# Fitting a nanobody to a bacterial PqqD family protein

How can a binder grip a surface where greasy and charged side chains sit close together? On this bacterial PqqD family protein, the site combines leucines and a tyrosine with glutamates, a lysine and other polar groups, spread over helices, strands and loops. Covering the nonpolar parts can be favorable, but polar groups that lose their water need new partners.

Target sequence: MTRSGRTKSRGGRTQMLEPNNMVKPHCDVVSTELENKEAVLLHLGTKKYYSLNETGLCIWRMLANGNTPGRISEGLRDEFDIPAVKANESVINLLKELLHEKLIEIA

Starting nanobody: QVQLVESGGGLVQAGGSLRLSCAASGYISSLLDMGWYRQAPGKERELVAGIFIDEDKPYYADSVKGRFTISRDNAKNTVYLQMNSLKPEDTAVYYCAAKSSYLRGLDYWGQGTQVTVSS

In silico complex, binder last:
Amino acid sequence: MTRSGRTKSRGGRTQMLEPNNMVKPHCDVVSTELENKEAVLLHLGTKKYYSLNETGLCIWRMLANGNTPGRISEGLRDEFDIPAVKANESVINLLKELLHEKLIEIA
Amino acid sequence: QVQLVESGGGLVQAGGSLRLSCAASGYISSLLDMGWYRQAPGKERELVAGIFIDEDKPYYADSVKGRFTISRDNAKNTVYLQMNSLKPEDTAVYYCAAKSSYLRGLDYWGQGTQVTVSS
Repeated sequence: MTRSGRTKSRGGRTQMLEPNNMVKPHCDVVSTELENKEAVLLHLGTKKYYSLNETGLCIWRMLANGNTPGRISEGLRDEFDIPAVKANESVINLLKELLHEKLIEIA
Repeated sequence: QVQLVESGGGLVQAGGSLRLSCAASGYISSLLDMGWYRQAPGKERELVAGIFIDEDKPYYADSVKGRFTISRDNAKNTVYLQMNSLKPEDTAVYYCAAKSSYLRGLDYWGQGTQVTVSS
């Protein structure tokens, strides 16, 4: 048994992200905000595009401004008046998706 | 791709109990969470309770904490909302909801089930 990202499955579900880890947008990602409080992300290297709903865009903005996952969660709770568990897990889940798709990197 | 079917709504006296069920079918392996929202006439849809599937972590709106309990049956892909100590202000249409991705904007909603609490 290995303790960190030495397992064969480490790339599948993104197991290395912690609430206090610093992350930043990948340098090849272009974001375009839409009028309905959503956004499109384009990864120039993989040529894939993605959509973010209102919650996802809120997380992306705070991430792009250099906030830690913990601070992003606090911002979500304030902005959307949701329970702490929902905010915390939503942030973690989106960050895992972003990392898996190479839309962010650990700083 | 994901279908959500609610059941268990109805009319109940204040102080009574109801149990709502939401069965999920289709491509359910990607679900992040499932839960319940409600909407009373003339009001915004609001979160009631939910549960993160892989993490097995429930969450509750303050207005229902201590009175409602969410649980699930993995074998049946069904989420339950046990509603105790019901109040007239709990009267609403209750919608099951599930999210499978923030990056694809994949949210799923049921048709809703009416809960009416009379005094």

All structures and binding changes here come from computation, and none has been checked by experiment. Numbering is sequential along each chain rather than by an antibody scheme. Mutations are always in the binder, and each trial is compared with the incumbent, the best design so far.

## 1. F52W + R104Y

Q: What do F52W in CDR2 and R104Y in CDR3 do?

A: Predicted affinity falls sharply. Binder F52 lay against target K86 and E89, and binder R104 against target Y50. The variant cannot be placed reliably, so neither the added bulk nor the lost charge can be singled out.

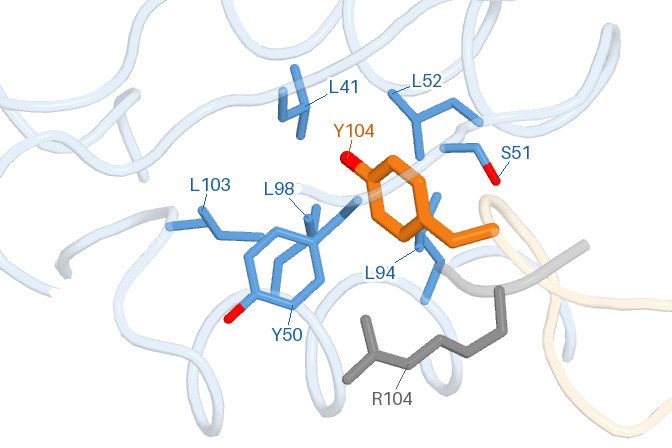
R104Y laid onto the earlier pose near target Y50 and S51, with the old side chain gray, the new one orange and target residues blue. Throughout, dashed lines are the polar contacts of just the one model drawn; the text follows the consensus of the predictions, so the two can differ.

## 2. Y59E + L103W

Q: How does framework-adjacent Y59E in CDR2 fare with L103W in CDR3?

A: The variant is expected to be a much weaker binder. Binder Y59 hydrogen-bonded to target K86, while binder L103 nestled among target Y50, L94, L98 and L103. Tryptophan may overfill that hydrophobic pocket, but no dependable pose emerges and either mutation could be responsible.

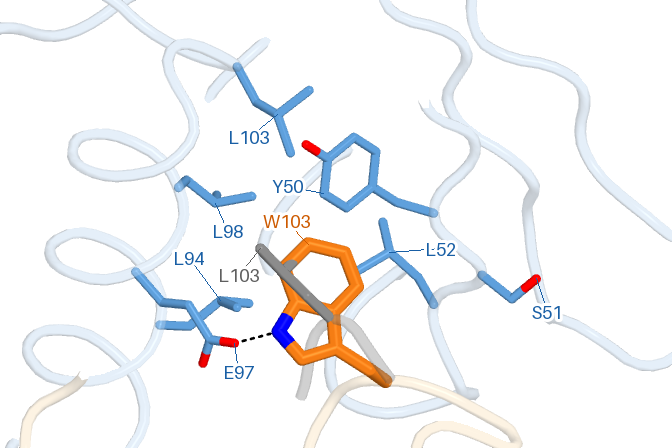
L103W beside target Y50, L94, L98 and L103.

## 3. S101K + L106Y

Q: What follows from S101K + L106Y, both in CDR3?

A: Predicted affinity rises, and this becomes the incumbent. Binder S101 hydrogen-bonded to target E97; K101 instead bonds through its backbone to target N53. Binder L106 had no lasting contact, whereas Y106 spreads its ring over target E97, H100 and E101.

The pose shifts too. Binder D33 loses its salt bridge to target K86, while binder Q1 reaches target N93 and K96, and binder Y27 meets target E89. The credit belongs to the pair.

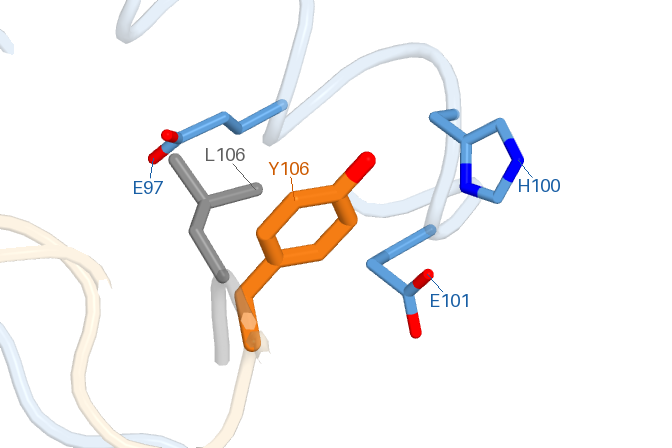
L106Y near target E97, H100 and E101, with the old binder laid onto the new pose.

## 4. Y108W

Q: What happens with Y108W at the end of CDR3?

A: It is predicted to be severely damaging. Binder Y108 both touched and hydrogen-bonded to target E97. Tryptophan keeps only the touch, and binder Q1 and S30 lose their bonds to target N93. The tyrosine hydroxyl probably suits this glutamate and helps position its neighbors.

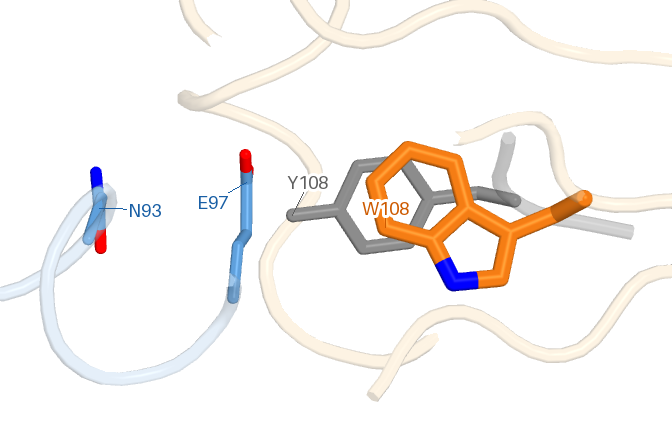
Y108W with target N93 and E97.

## 5. Y27H + Y106N

Q: What is the effect of Y27H in CDR1 with Y106N?

A: The predicted effect is negative. Binder residue 27 leaves target E89 and N93 to hydrogen-bond with target K96. Binder N106 bonds to target E97 and touches Y50 and E101, but no longer H100. The new bonds apparently do not make up for the tyrosines' broad surfaces.

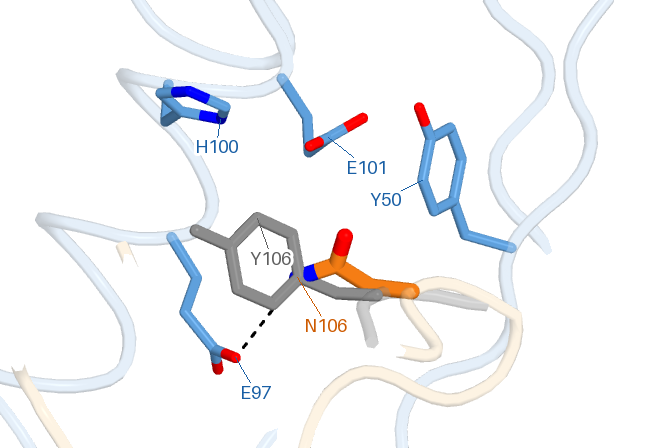
Y106N among target Y50, E97, H100 and E101.

## 6. Y27F + Y106H

Q: How do Y27F + Y106H compare, with rings at both positions?

A: Predicted affinity is lower. Binder F27 trades target E89 for K96. Binder H106 hydrogen-bonds to target E101 and touches Y50, giving up E97 and H100. As in trial 5, binder K101 ends up near the like charge of target K86, which may add to the cost.

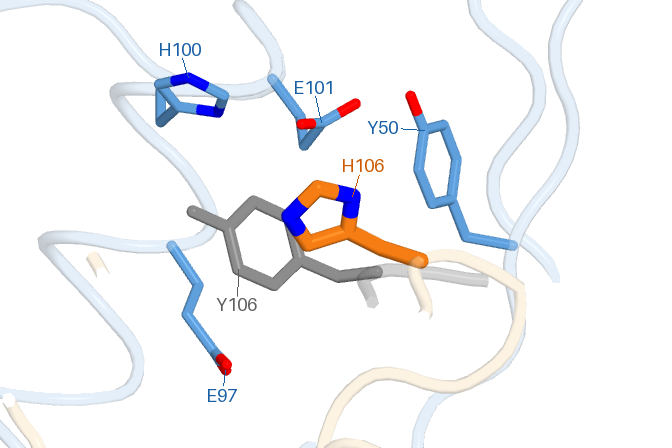
Y106H among target Y50, E97, H100 and E101.

## 7. L103Y

Q: What does L103Y do alone?

A: Predicted affinity drops steeply. In the incumbent, binder L103 sits against target Y50, L52, E97, L98 and L103. Tyrosine yields no trustworthy complex, plausibly because its long, flat side chain does not fit the pocket.

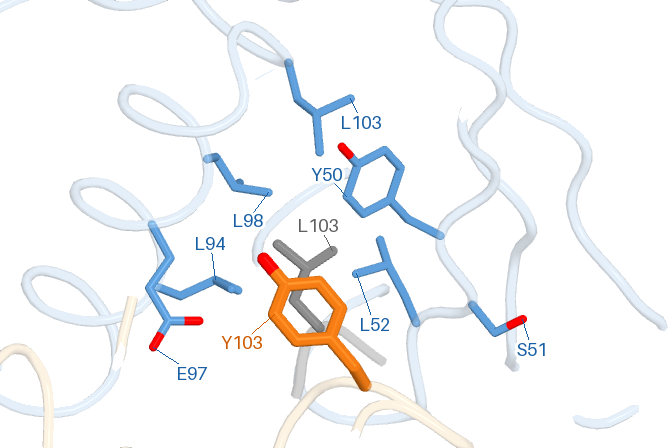
L103Y beside target Y50, L52, L98 and L103.

## 8. L103V

Q: And L103V, with a smaller side chain?

A: This is expected to be a far weaker binder, again without a reliable pose. Valine is hydrophobic but shorter, and may fail to reach the target leucines that binder L103 touches.

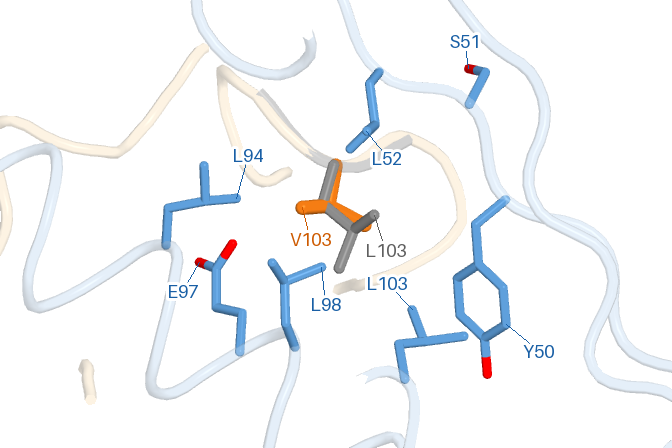
L103V beside target Y50, L52, L98 and L103.

## 9. Y102F + Y106L

Q: What comes of Y102F + Y106L in CDR3?

A: Predicted affinity falls. Binder F102 keeps the backbone bond to target N53 and the contacts with T55, S90 and L94, but lacks the hydroxyl that bonded to S90. Binder L106 touches target E97 and E101 but misses H100. Either loss could matter.

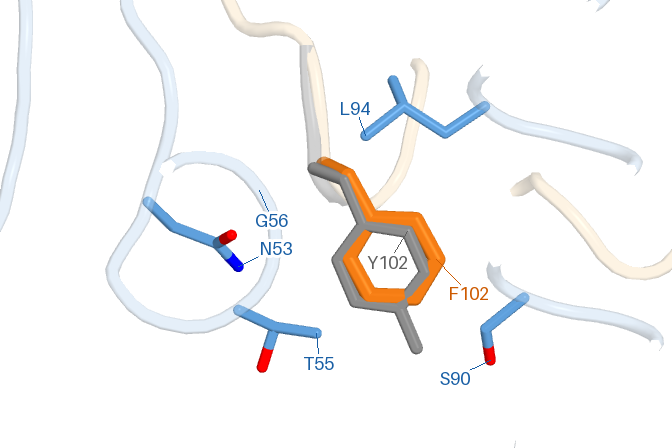
Y102F near target N53, T55, S90 and L94.

## 10. Y102D + Y106H

Q: How does the design respond to Y102D + Y106H?

A: The pair is predicted to be damaging. The binder adopts a different pose, in which its D102 has left target N53 and L94, and its H106 has no stable partner. The aspartate lies near target E97, where like charges presumably repel.

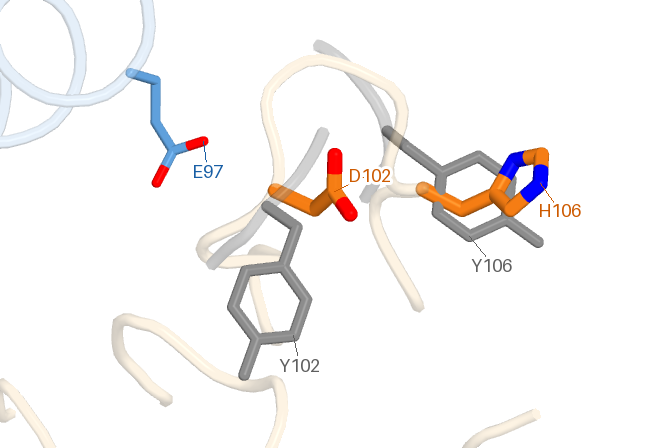
Y102D + Y106H and target E97, with the old binder laid onto the new pose.

## 11. S30Y + L103Q

Q: What about S30Y in CDR1 with L103Q?

A: The predicted effect is strongly negative, and the binder's placement is uncertain. Binder S30 had hydrogen-bonded to target N93. Glutamine at binder position 103 would bring a polar amide among leucines, a likely penalty, though the bulkier Y30 may contribute.

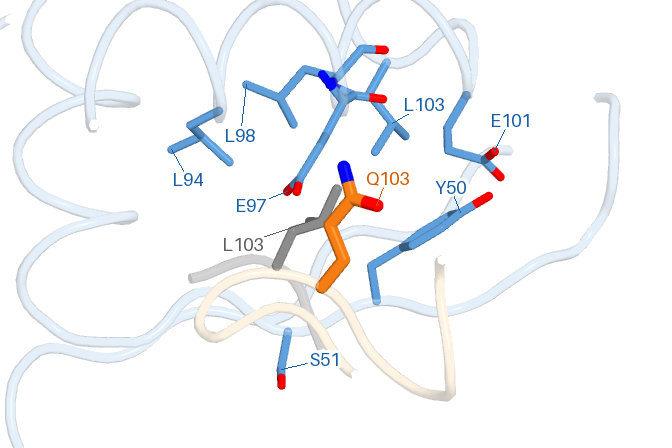
L103Q laid onto the earlier pose near target Y50, L94, L98 and L103.

## 12. Y102V

Q: What does Y102V change?

A: It is predicted to be advantageous and joins the incumbent. Binder V102 gives up the tyrosine's contacts with target T55 and S90, but keeps the backbone bond to N53 and rests against N53 and L94. Binder Y27 now reaches target S90. A compact nonpolar group seems to fit better here, even at the price of a hydrogen bond.

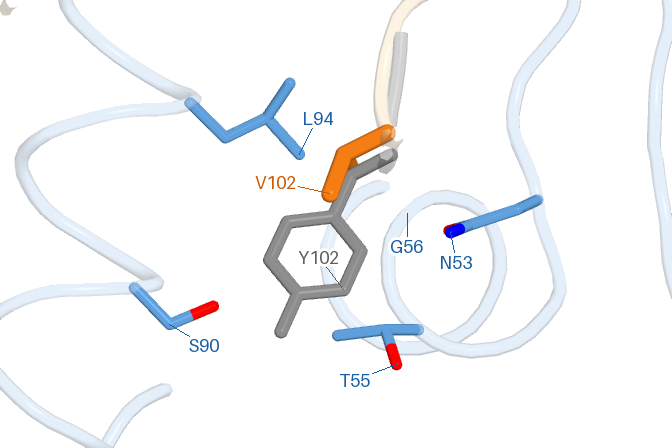
Y102V near target N53, T55, S90 and L94.

## 13. Y106S

Q: How does Y106S fare by itself?

A: Predicted affinity is lower. Serine hydrogen-bonds to target E101 but abandons E97 and H100. This single mutation suggests that the ring's coverage of the target helix is worth more than the new bond.

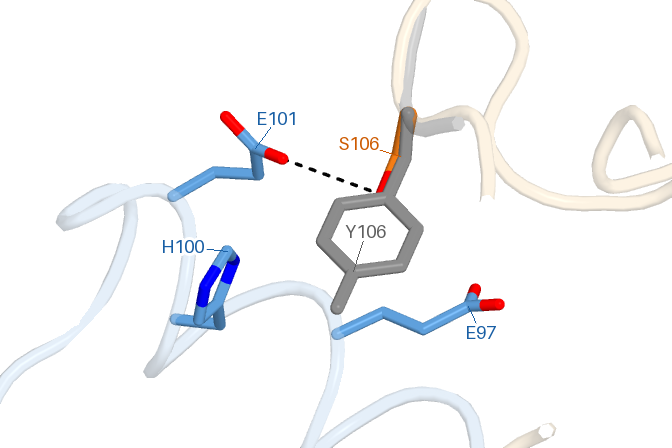
Y106S facing target E97, H100 and E101.

## 14. Y27R + Y106K

Q: What do the positive charges of Y27R + Y106K bring?

A: The variant is expected to be a weaker binder. Binder R27 forms a salt bridge with target E89, and binder K106 forms one with target E101 while hydrogen-bonding to H100. These contacts do not explain the decline. Perhaps the pairings fail to repay the cost of dehydrating and immobilizing flexible, charged chains.

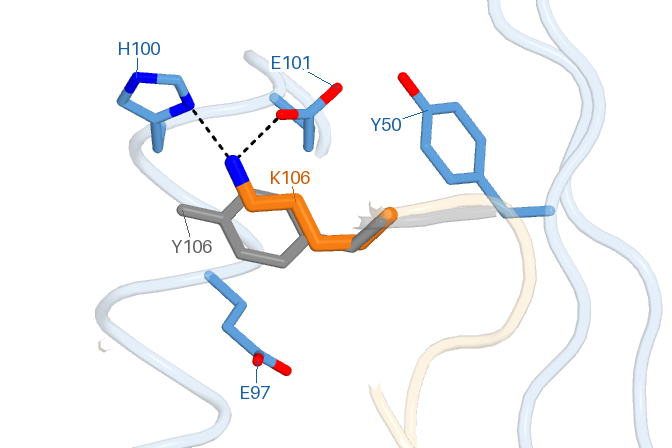
Y106K near target E97, H100 and E101.

## 15. V102T

Q: What results from V102T, which keeps a similar shape?

A: Predicted affinity falls. The pose changes, and binder T102 only grazes target E97, having lost the valine's hold on N53 and L94. Swapping a methyl for a hydroxyl probably makes this side chain too polar for its place beside the leucine.

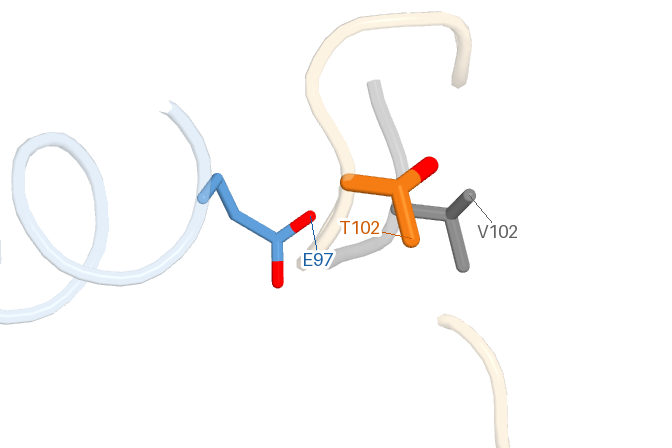
V102T and target E97, with the old binder laid onto the new pose.

## 16. R104K + G105F

Q: What is the outcome of R104K + G105F in CDR3?

A: The pair is predicted to be highly damaging. Binder R104 made a backbone-to-backbone bond with target S51, and binder G105 skimmed target Y49 and Y50. No convincing pose remains. Phenylalanine may crowd the strand or restrict the loop, but the lysine's share is unknown.

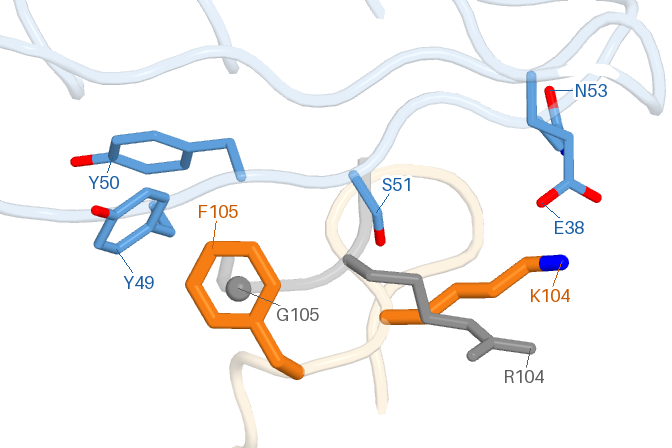
R104K + G105F near target E38, Y49, Y50 and S51.

## 17. S30V + F52I

Q: How do S30V in CDR1 and F52I in CDR2 fare?

A: The predicted effect is positive, making this the incumbent. Binder residue 30 only brushes target N93 and E97 before and after, and binder residue 52 has no persistent target contact in either form. The contacts leave the gain unexplained.

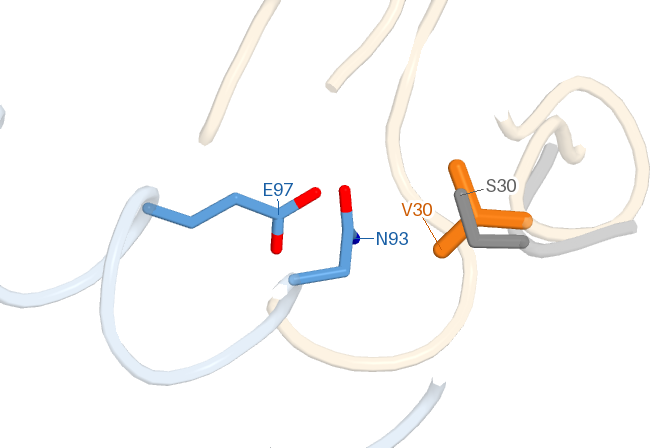
S30V near target N93 and E97.

## 18. L103I

Q: What does L103I, a swap between isomers, do?

A: Predicted affinity is much lower. Isoleucine still touches target Y50, L52 and E97 and picks up L94, but loses target L98 and L103. Its branch lies closer to the backbone, which apparently keeps it from filling the pocket as leucine does.

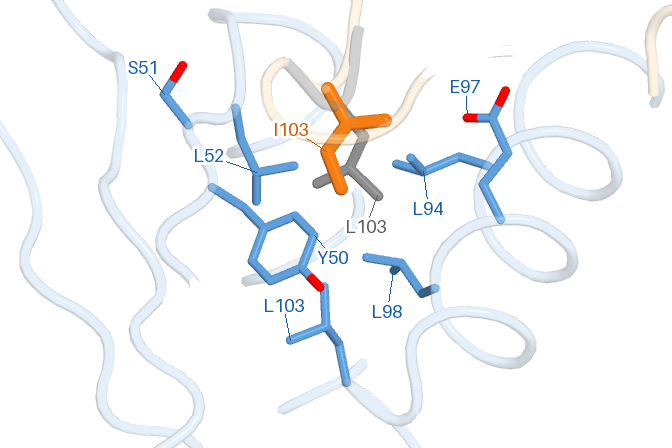
L103I beside target Y50, L52, L94, L98 and L103.

## The resulting design

The best design comes from trial 17 and carries S30V + F52I + S101K + Y102V + L106Y. It is expected to be a much stronger binder than the starting nanobody, and its interface is modelled with confidence.

Final sequence: QVQLVESGGGLVQAGGSLRLSCAASGYISVLLDMGWYRQAPGKERELVAGIIIDEDKPYYADSVKGRFTISRDNAKNTVYLQMNSLKPEDTAVYYCAAKSKVLRGYDYWGQGTQVTVSS

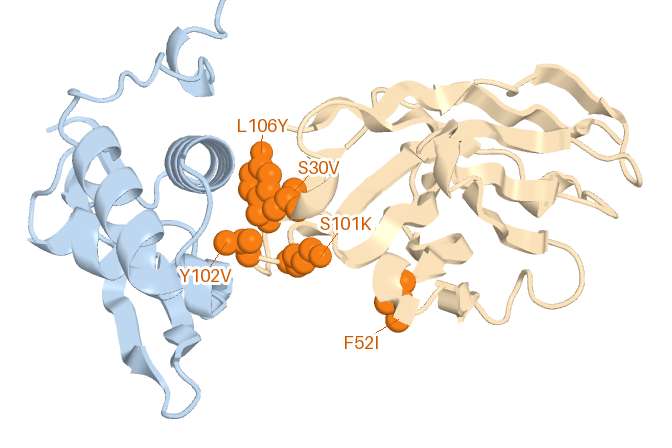
The final complex, with the target pale blue, the binder pale orange and side chains that differ from the start as orange spheres.

## What this target wants

The predictions favor an interface carried mainly by CDR3. Binder position 103 calls for leucine, in the pocket formed by target Y50, L52, L98 and L103. Binder position 102 does best with compact, nonpolar valine beside target L94. Around them, the backbone of binder K101 and V102 bonds to target N53, and that of binder R104 to target S51. The R104 side chain also forms a salt bridge with target E38.

Along the target helix, the predictions favor tyrosines: binder Y106 covers target E97, H100 and E101, and binder Y108 hydrogen-bonds to target E97, as does binder S100. Binder Y27 lies against target E89 and N93, although its replacements were only tried alongside other mutations.

The models argue against any reshaping of binder L103, small polar or acidic residues at 102, and tryptophan at 108. They also disfavor trading the ring at 106 for a hydrogen bond or salt bridge. Despite the site's glutamates, close fit appears to count for more than extra charge pairing.